Editing a nanobody against the Prp protease

The nanobody covers a patch of its target where the end of a helix leads through a short loop into a beta strand, with neighbouring strands alongside. The target is the ribosomal processing cysteine protease Prp from an unclassified Candidatus Arthromitus. All structures and binding effects here are computed predictions, and none is a measurement.

Target sequence: MINVELIYNEDKLFGFKVYGHSGYDVSGRDIVCAAVSSVTQSVIVGLDKVICNKFYLRIDNKKPLIHVDVSNYNEEDMEKAQILLQTFKYTLKELVDEYKDYVKIEMKEDKKDEI

Starting nanobody: QVQLQESGGGLVQPGGSLRLSCSASGSDVVIVAMGWYRQALGKQRELVANIIGGRSTNYIDSVKGRFTISRDNAKNMVYLQMNSLKPEDTAVYFCNAIPGYNSATGRNYEYWGQGTQVTVSS

Predicted structure:
């Protein structure tokens, strides 16, 4: 199962975590894993090349895990990031609808006033 | 340039507590994450805990419930409260600060402190 956590506060997305294995097929033939990876990399490229590299990224190839956080973006860049992050959310929802046993999405609220 | 200075390391008995501090000084570079790594003798450096965006905390499993990371953004400080210390927590602890992503390496840009020794003796 590939797990996607979308991190939000109010109506804005501040980042995501993608981790786990789909279990759809073996490594190298897993079209579900490839689809999620491509969509995820597209967002990272957009954040870096189109918006601003002042974001957090962690990649752990063993778990596997990809963790992205844009909460330090200024207001202007945050609005641009919402286009990419909302597109990411809805694109992954389509994958979940097609591959329900292999991908799931969870919304995680970022409770800043409790830190 | 950002310069990081750790303090608060030392020798403590098992079950004891220490509080590590790290100050960041230098340019006006925005820091998107700060954290603590540790390196035991003969081992690779490992993440212990970090704070991302001044609020989101992450811990490795072996320290959850015992260690607490916190950040004072106004003072550019990060802290690691270490409780219920065990001999396996013995290591040099390094402060880490991340100003952003580096696509040329596929990794974050990183600043590191010099490290502070924590020794938990039985």
């Amino acid at each position: 199962m590939i797990n996607v956590e979308l991190i939000y506060n109010e109506d804005k997305l501040f980042g995501f975590k993608v981790y786990g294995h789909s279990g759809y097929d073996v490594s190298g033939r897993d079209i579900v894993c490839a689809a999620v990876s491509s969509v995820t990399q597209s967002v990272i490229v957009g954040l870096d090349k189109v918006i601003c590299n002042k974001f957090y990224l962690r990649i752990d190839n063993k778990k596997p895990l990809i963790h992205v956080d844009v909460s330090n973006y200024n207001e202007e860049d945050m609005e641009k990031a919402q286009i990419l992050l909302q597109t990411f959310k809805y694109t992954l929802k389509e994958l979940v609808d097609e591959y329900k046993d292999y991908v799931k999405i969870e919304m995680k609220e970022d409770k800043k006033d409790e830190i | 340039q950002v310069q990081l200075q750790e303090s608060g390391g030392g020798l403590v008995q098992p079950g004891g507590s220490l509080r590590l501090s790290c100050s960041a000084s230098g340019s006006d570079v925005v820091i998107v994450a700060m954290g603590w790594y540790r390196q035991a003798l003969g081992k690779q450096r490992e993440l212990v805990a970090n704070i991302i965006g001044g609020r989101s905390t992450n811990y490795i499993d072996s320290v959850k419930g015992r260690f607490t990371i916190s950040r004072d953004n106004a003072k550019n400080m990060v802290y690691l409260q270490m409780n219920s210390l065990k001999p396996e927590d013995t290591a040099v602890y390094f402060c880490n600060a991340i100003p952003g992503y580096n696509s040329a390496t596929g990794r974050n840009y990183e600043y590191w402190g010099q490290g502070t020794q924590v020794t938990v003796s039985s």

Numbering runs sequentially along each chain, not by an antibody scheme. At the start, the binder's V32, A33, N50, I52 and I98 gather around the target's Y56, while CDR3 reaches from the target's D48 to L57. Each round edits the parent, the best design so far.

Round one changes R to L at position 55 and Y to L at 101, and scores below the parent. The binder's R55 forms a salt bridge with the target's D110, and Y101 rests against the target's D48, F55 and L57. Leucine offers neither the charge nor the flat ring, and the variant has no reliable placement.

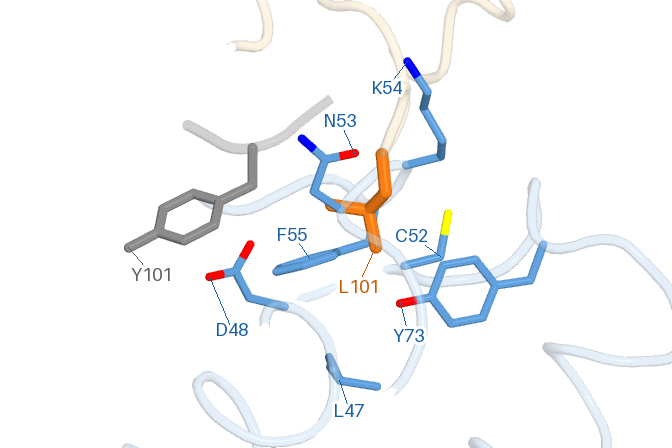
Y to L at 101, overlaid on the earlier pose near target D48, N53 and F55, with the old side chain gray, the new orange and target residues blue. Throughout, dashed lines are the polar contacts of just the one model drawn; the description keeps to bonds found in a majority of the models.

Round two tries N to W at position 50 and I to Y at 52, and predicted affinity falls. Both parent residues meet the target's Y56, the asparagine by a hydrogen bond and the isoleucine by packing. Two large rings may crowd this spot, though the pose is too uncertain to tell.

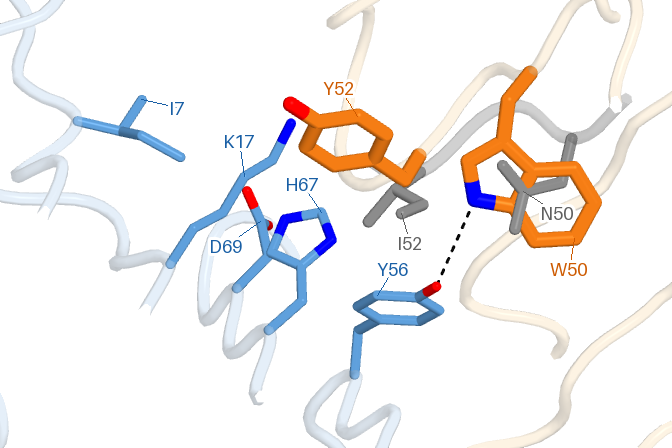
N to W at 50 and I to Y at 52, with target K17, Y56 and D69.

With G to R at position 100 and Y to N at 101, round three also scores below the parent. The glycine only grazes the target's N53 to F55 loop. Arginine would bring positive charge near the target's K54, while asparagine gives up the ring; no dependable pose emerges.

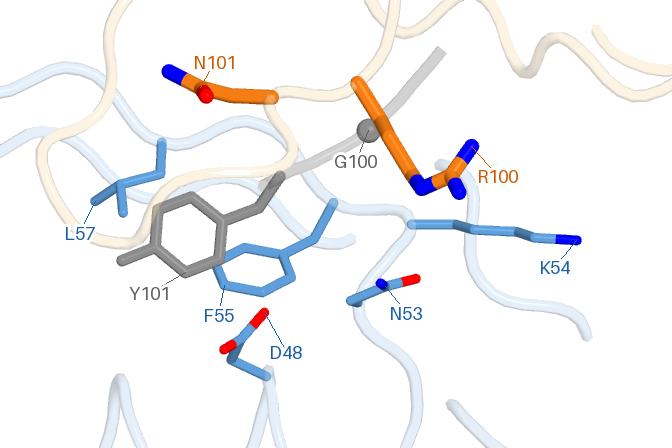
G to R at 100 and Y to N at 101, with target N53, K54 and F55.

Round four changes N to R at position 58 and G to N at 100. Predicted affinity rises, and this becomes the parent. The binder's N100 hydrogen-bonds to the target's N53, including its backbone, and packs against K54, while the new arginine finds no lasting partner. A small neutral amide plausibly suits this polar loop, but the edits are not tested apart.

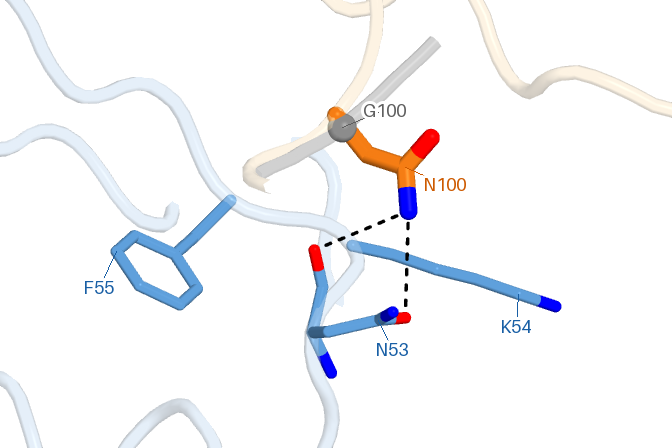
G to N at 100, with target N53, K54 and F55.

In round five, S to T at position 56 and Y to L at 101 score far below the parent. The serine only brushes the target's D110, so losing the ring's packing is the likelier trouble. The model cannot place this variant with confidence.

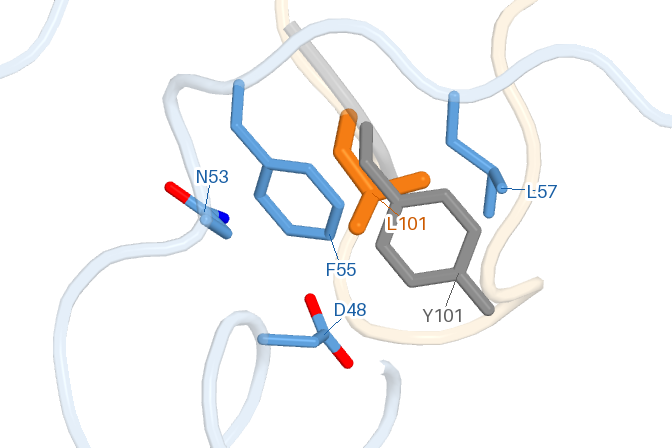
Y to L at 101, with target D48, F55 and L57.

Round six pairs A to F at position 33 with Y to L at 101, and predicted affinity falls sharply. The alanine already sits against the target's Y56, probably leaving little room for phenylalanine. Either edit could explain the unsettled pose.

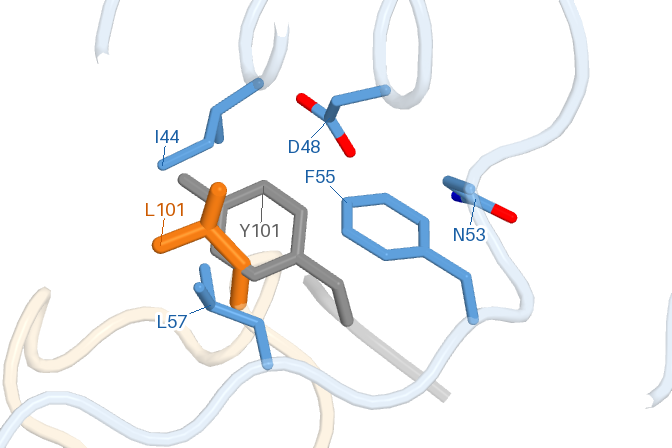
Y to L at 101, with target I44, D48 and F55.

Round seven makes G to L at position 53 and Y to S at 59, scoring far below the parent, without a trustworthy pose. The glycine lies just by the target's S71, where leucine may not fit, and serine removes a ring that leans on the target's E114.

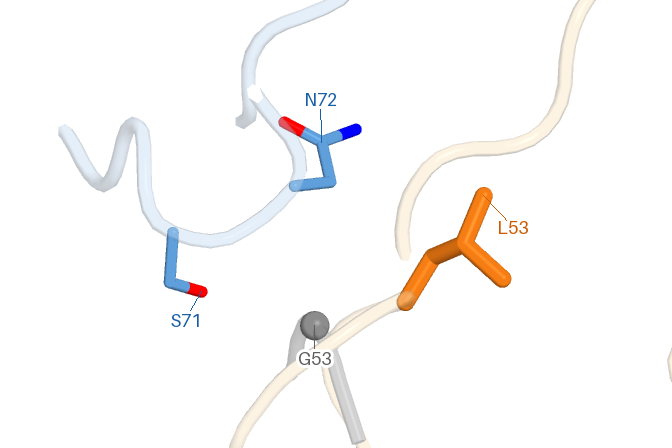
G to L at 53, with target S71 and N72.

For round eight, I to F at position 31 and Y to L at 59, predicted affinity again falls steeply. The parent's I31 skims the target's N72, and its Y59 meets E114. These modest contacts do not explain why the pose becomes uncertain.

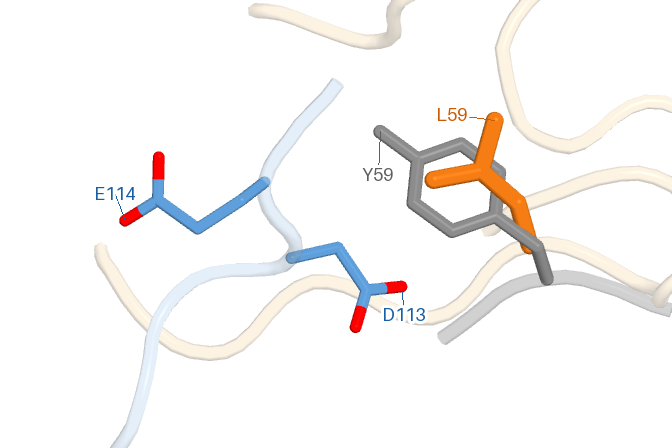
Y to L at 59, with target D113 and E114.

Round nine changes S to H at position 56 and T to K at 57, and scores about level with the parent, which stays. Histidine reaches further than serine, packing on the target's F14 and hydrogen-bonding to D69, S71 and D110. Lysine, like threonine, only grazes the target's E114. Extra contacts need not improve a prediction.

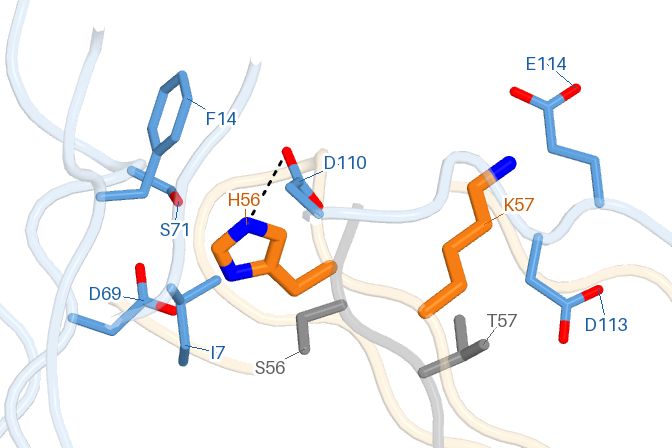
S to H at 56 and T to K at 57, with target F14, D69, D110 and E114.

Round ten, V to A at position 30 and S to P at 103, scores far below the parent and yields no firm pose. The valine packs against the target's K54, and the serine hydrogen-bonds to D48 and K49. Alanine shortens the reach, while proline removes the hydroxyl and constrains the loop.

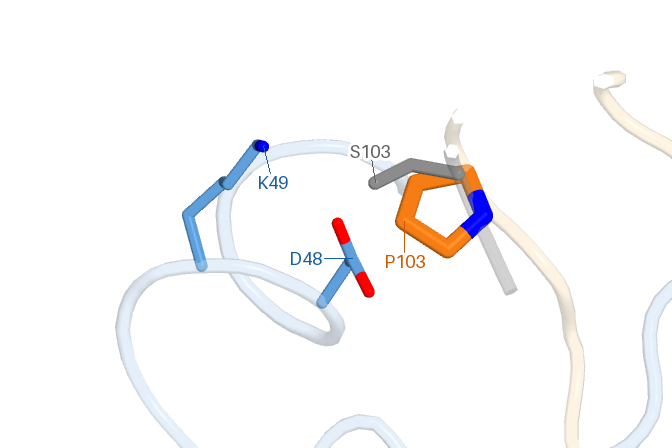
S to P at 103, with target D48 and K49.

Round eleven brings P to L at position 99 and Y to P at 109. It scores above the parent and replaces it, although neither new residue holds a contact with the target. The binder's N108 gains hydrogen bonds to the backbone of the target's F55 and L57, giving up contacts with R58 and I59, and the binder's N100 loses its backbone bond to the target's N53. Moving the proline may reshape CDR3 to lie better along the strand.

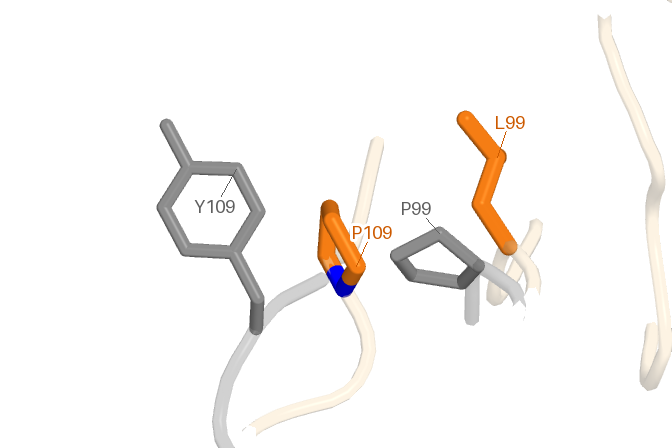
P to L at 99 and Y to P at 109, with no target residue near enough to draw.

In round twelve, G to K at position 53 and Y to Q at 101 send predicted affinity far down. Lysine adds bulk beside the target's S71, and flexible, polar glutamine is probably a poor substitute for a ring against the target's F55 and L57. The placement is unreliable.

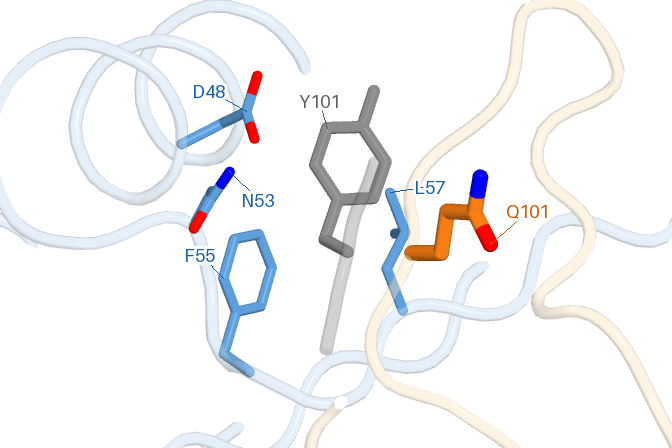
Y to Q at 101, with target D48, F55 and L57.

Round thirteen changes I to V at position 31 and Y to F at 101, leaving predicted affinity essentially unchanged and the parent in place. Valine skims the target's N72 as isoleucine does. Phenylalanine keeps the tyrosine's packing and its backbone hydrogen bonds to the target's N53 and F55, which suggests that the ring matters and the hydroxyl is dispensable.

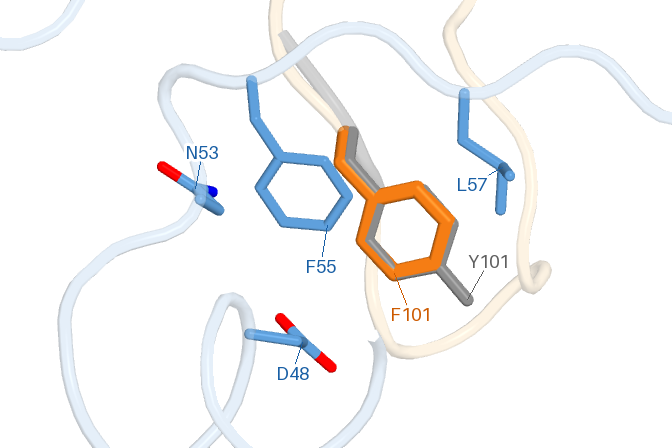
Y to F at 101, with target D48, N53, F55 and L57.

Round fourteen, G to F at position 53 and R to Y at 55, scores far below the parent. The arginine packs on the target's F14 and pairs with D110, a salt bridge tyrosine cannot make. Phenylalanine may also crowd the target's S71, but no convincing pose shows which matters.

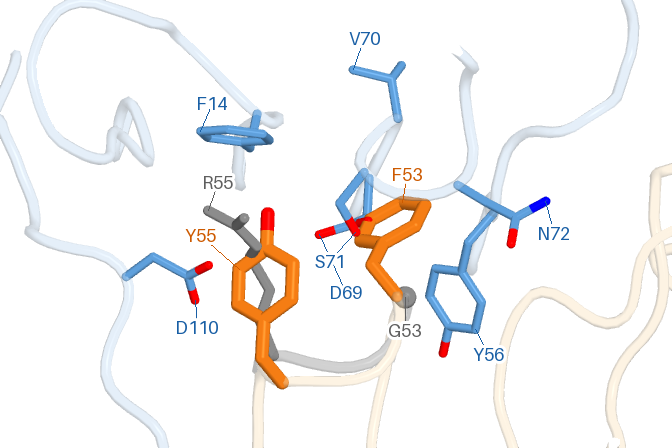
G to F at 53 and R to Y at 55, overlaid on the earlier pose near target F14, S71 and D110.

Round fifteen makes Y to S at position 59 and N to E at 108, and predicted affinity falls heavily, with the pose unresolved. The tyrosine now lies against the target's I115, and the asparagine bonds to the backbone of the target's F55 and L57. Glutamate's charged side chain cannot donate hydrogen bonds as an amide can, which may account for part of the loss.

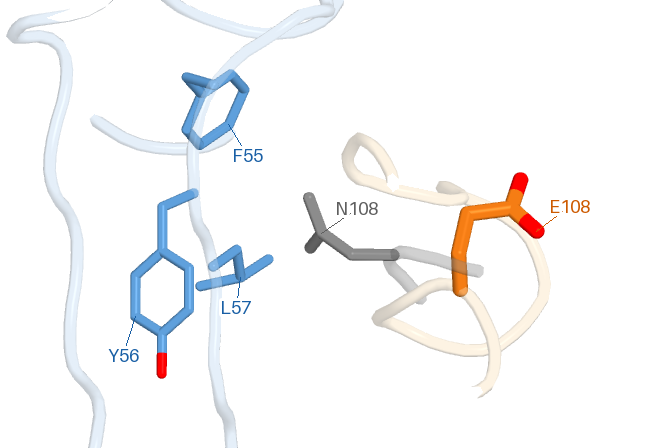
N to E at 108, with target F55, Y56 and L57.

Round sixteen returns R to N at position 58 and changes I to V at 98. It scores above the parent and is kept. Where the arginine only brushed the target's I115, asparagine hydrogen-bonds to K17, plausibly a better partner for a neutral amide than for another positive charge. Valine still packs on the target's Y56. The binder's Q44, N50 and S56 gain hydrogen bonds to the target's K62, Y56 and D69 respectively, while its V30, V32 and N100 give up some contact with the N53 to F55 loop. Neither edit can claim the gain alone.

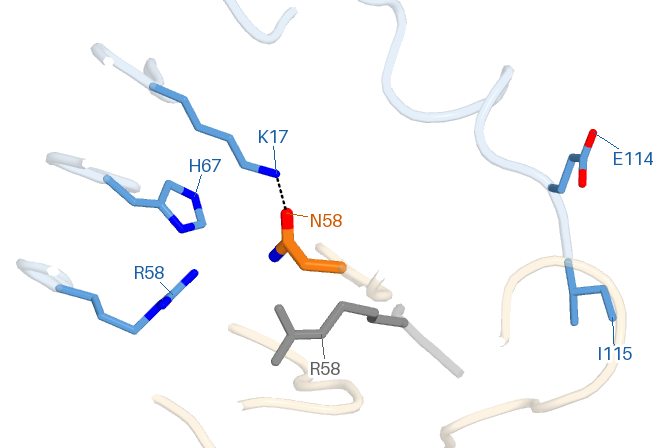
R to N at 58, with target K17, R58 and H67.

This is the best design of the run, scoring far above the start with a confidently predicted interface. It carries I to V at position 98, P to L at 99, G to N at 100 and Y to P at 109.

Final nanobody: QVQLQESGGGLVQPGGSLRLSCSASGSDVVIVAMGWYRQALGKQRELVANIIGGRSTNYIDSVKGRFTISRDNAKNMVYLQMNSLKPEDTAVYFCNAVLNYNSATGRNPEYWGQGTQVTVSS

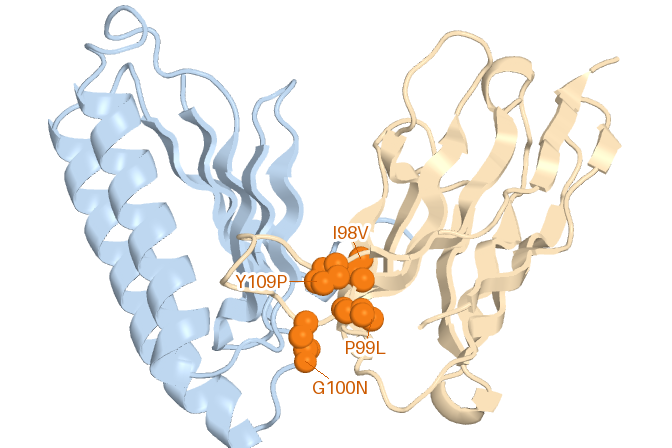
The final complex, with the target pale blue, the binder pale orange and side chains that differ from the start as orange spheres.

The predictions favor a binder that surrounds the target's Y56 with compact side chains: A33, I52 and V98 for packing, and N50 for a hydrogen bond. They favor an aromatic ring, tyrosine or phenylalanine, at binder position 101 against the target's D48, F55 and L57. Small polar residues complete the interface, with N100 beside the target's N53 and K54, S103 at K49, N108 along the backbone of F55 and L57, and N58 at K17. Leucine at 99 with proline at 109 appears to help indirectly.

Since every edit comes paired, the cautions are inferences. The predictions disfavor a nonaromatic residue at binder position 101, bulk at 33, 50, 52 or 53, proline at 103 and glutamate at 108. Replacing the binder's R55 or Y59 also accompanies lower predicted affinity, although neither is among the final design's main contacts.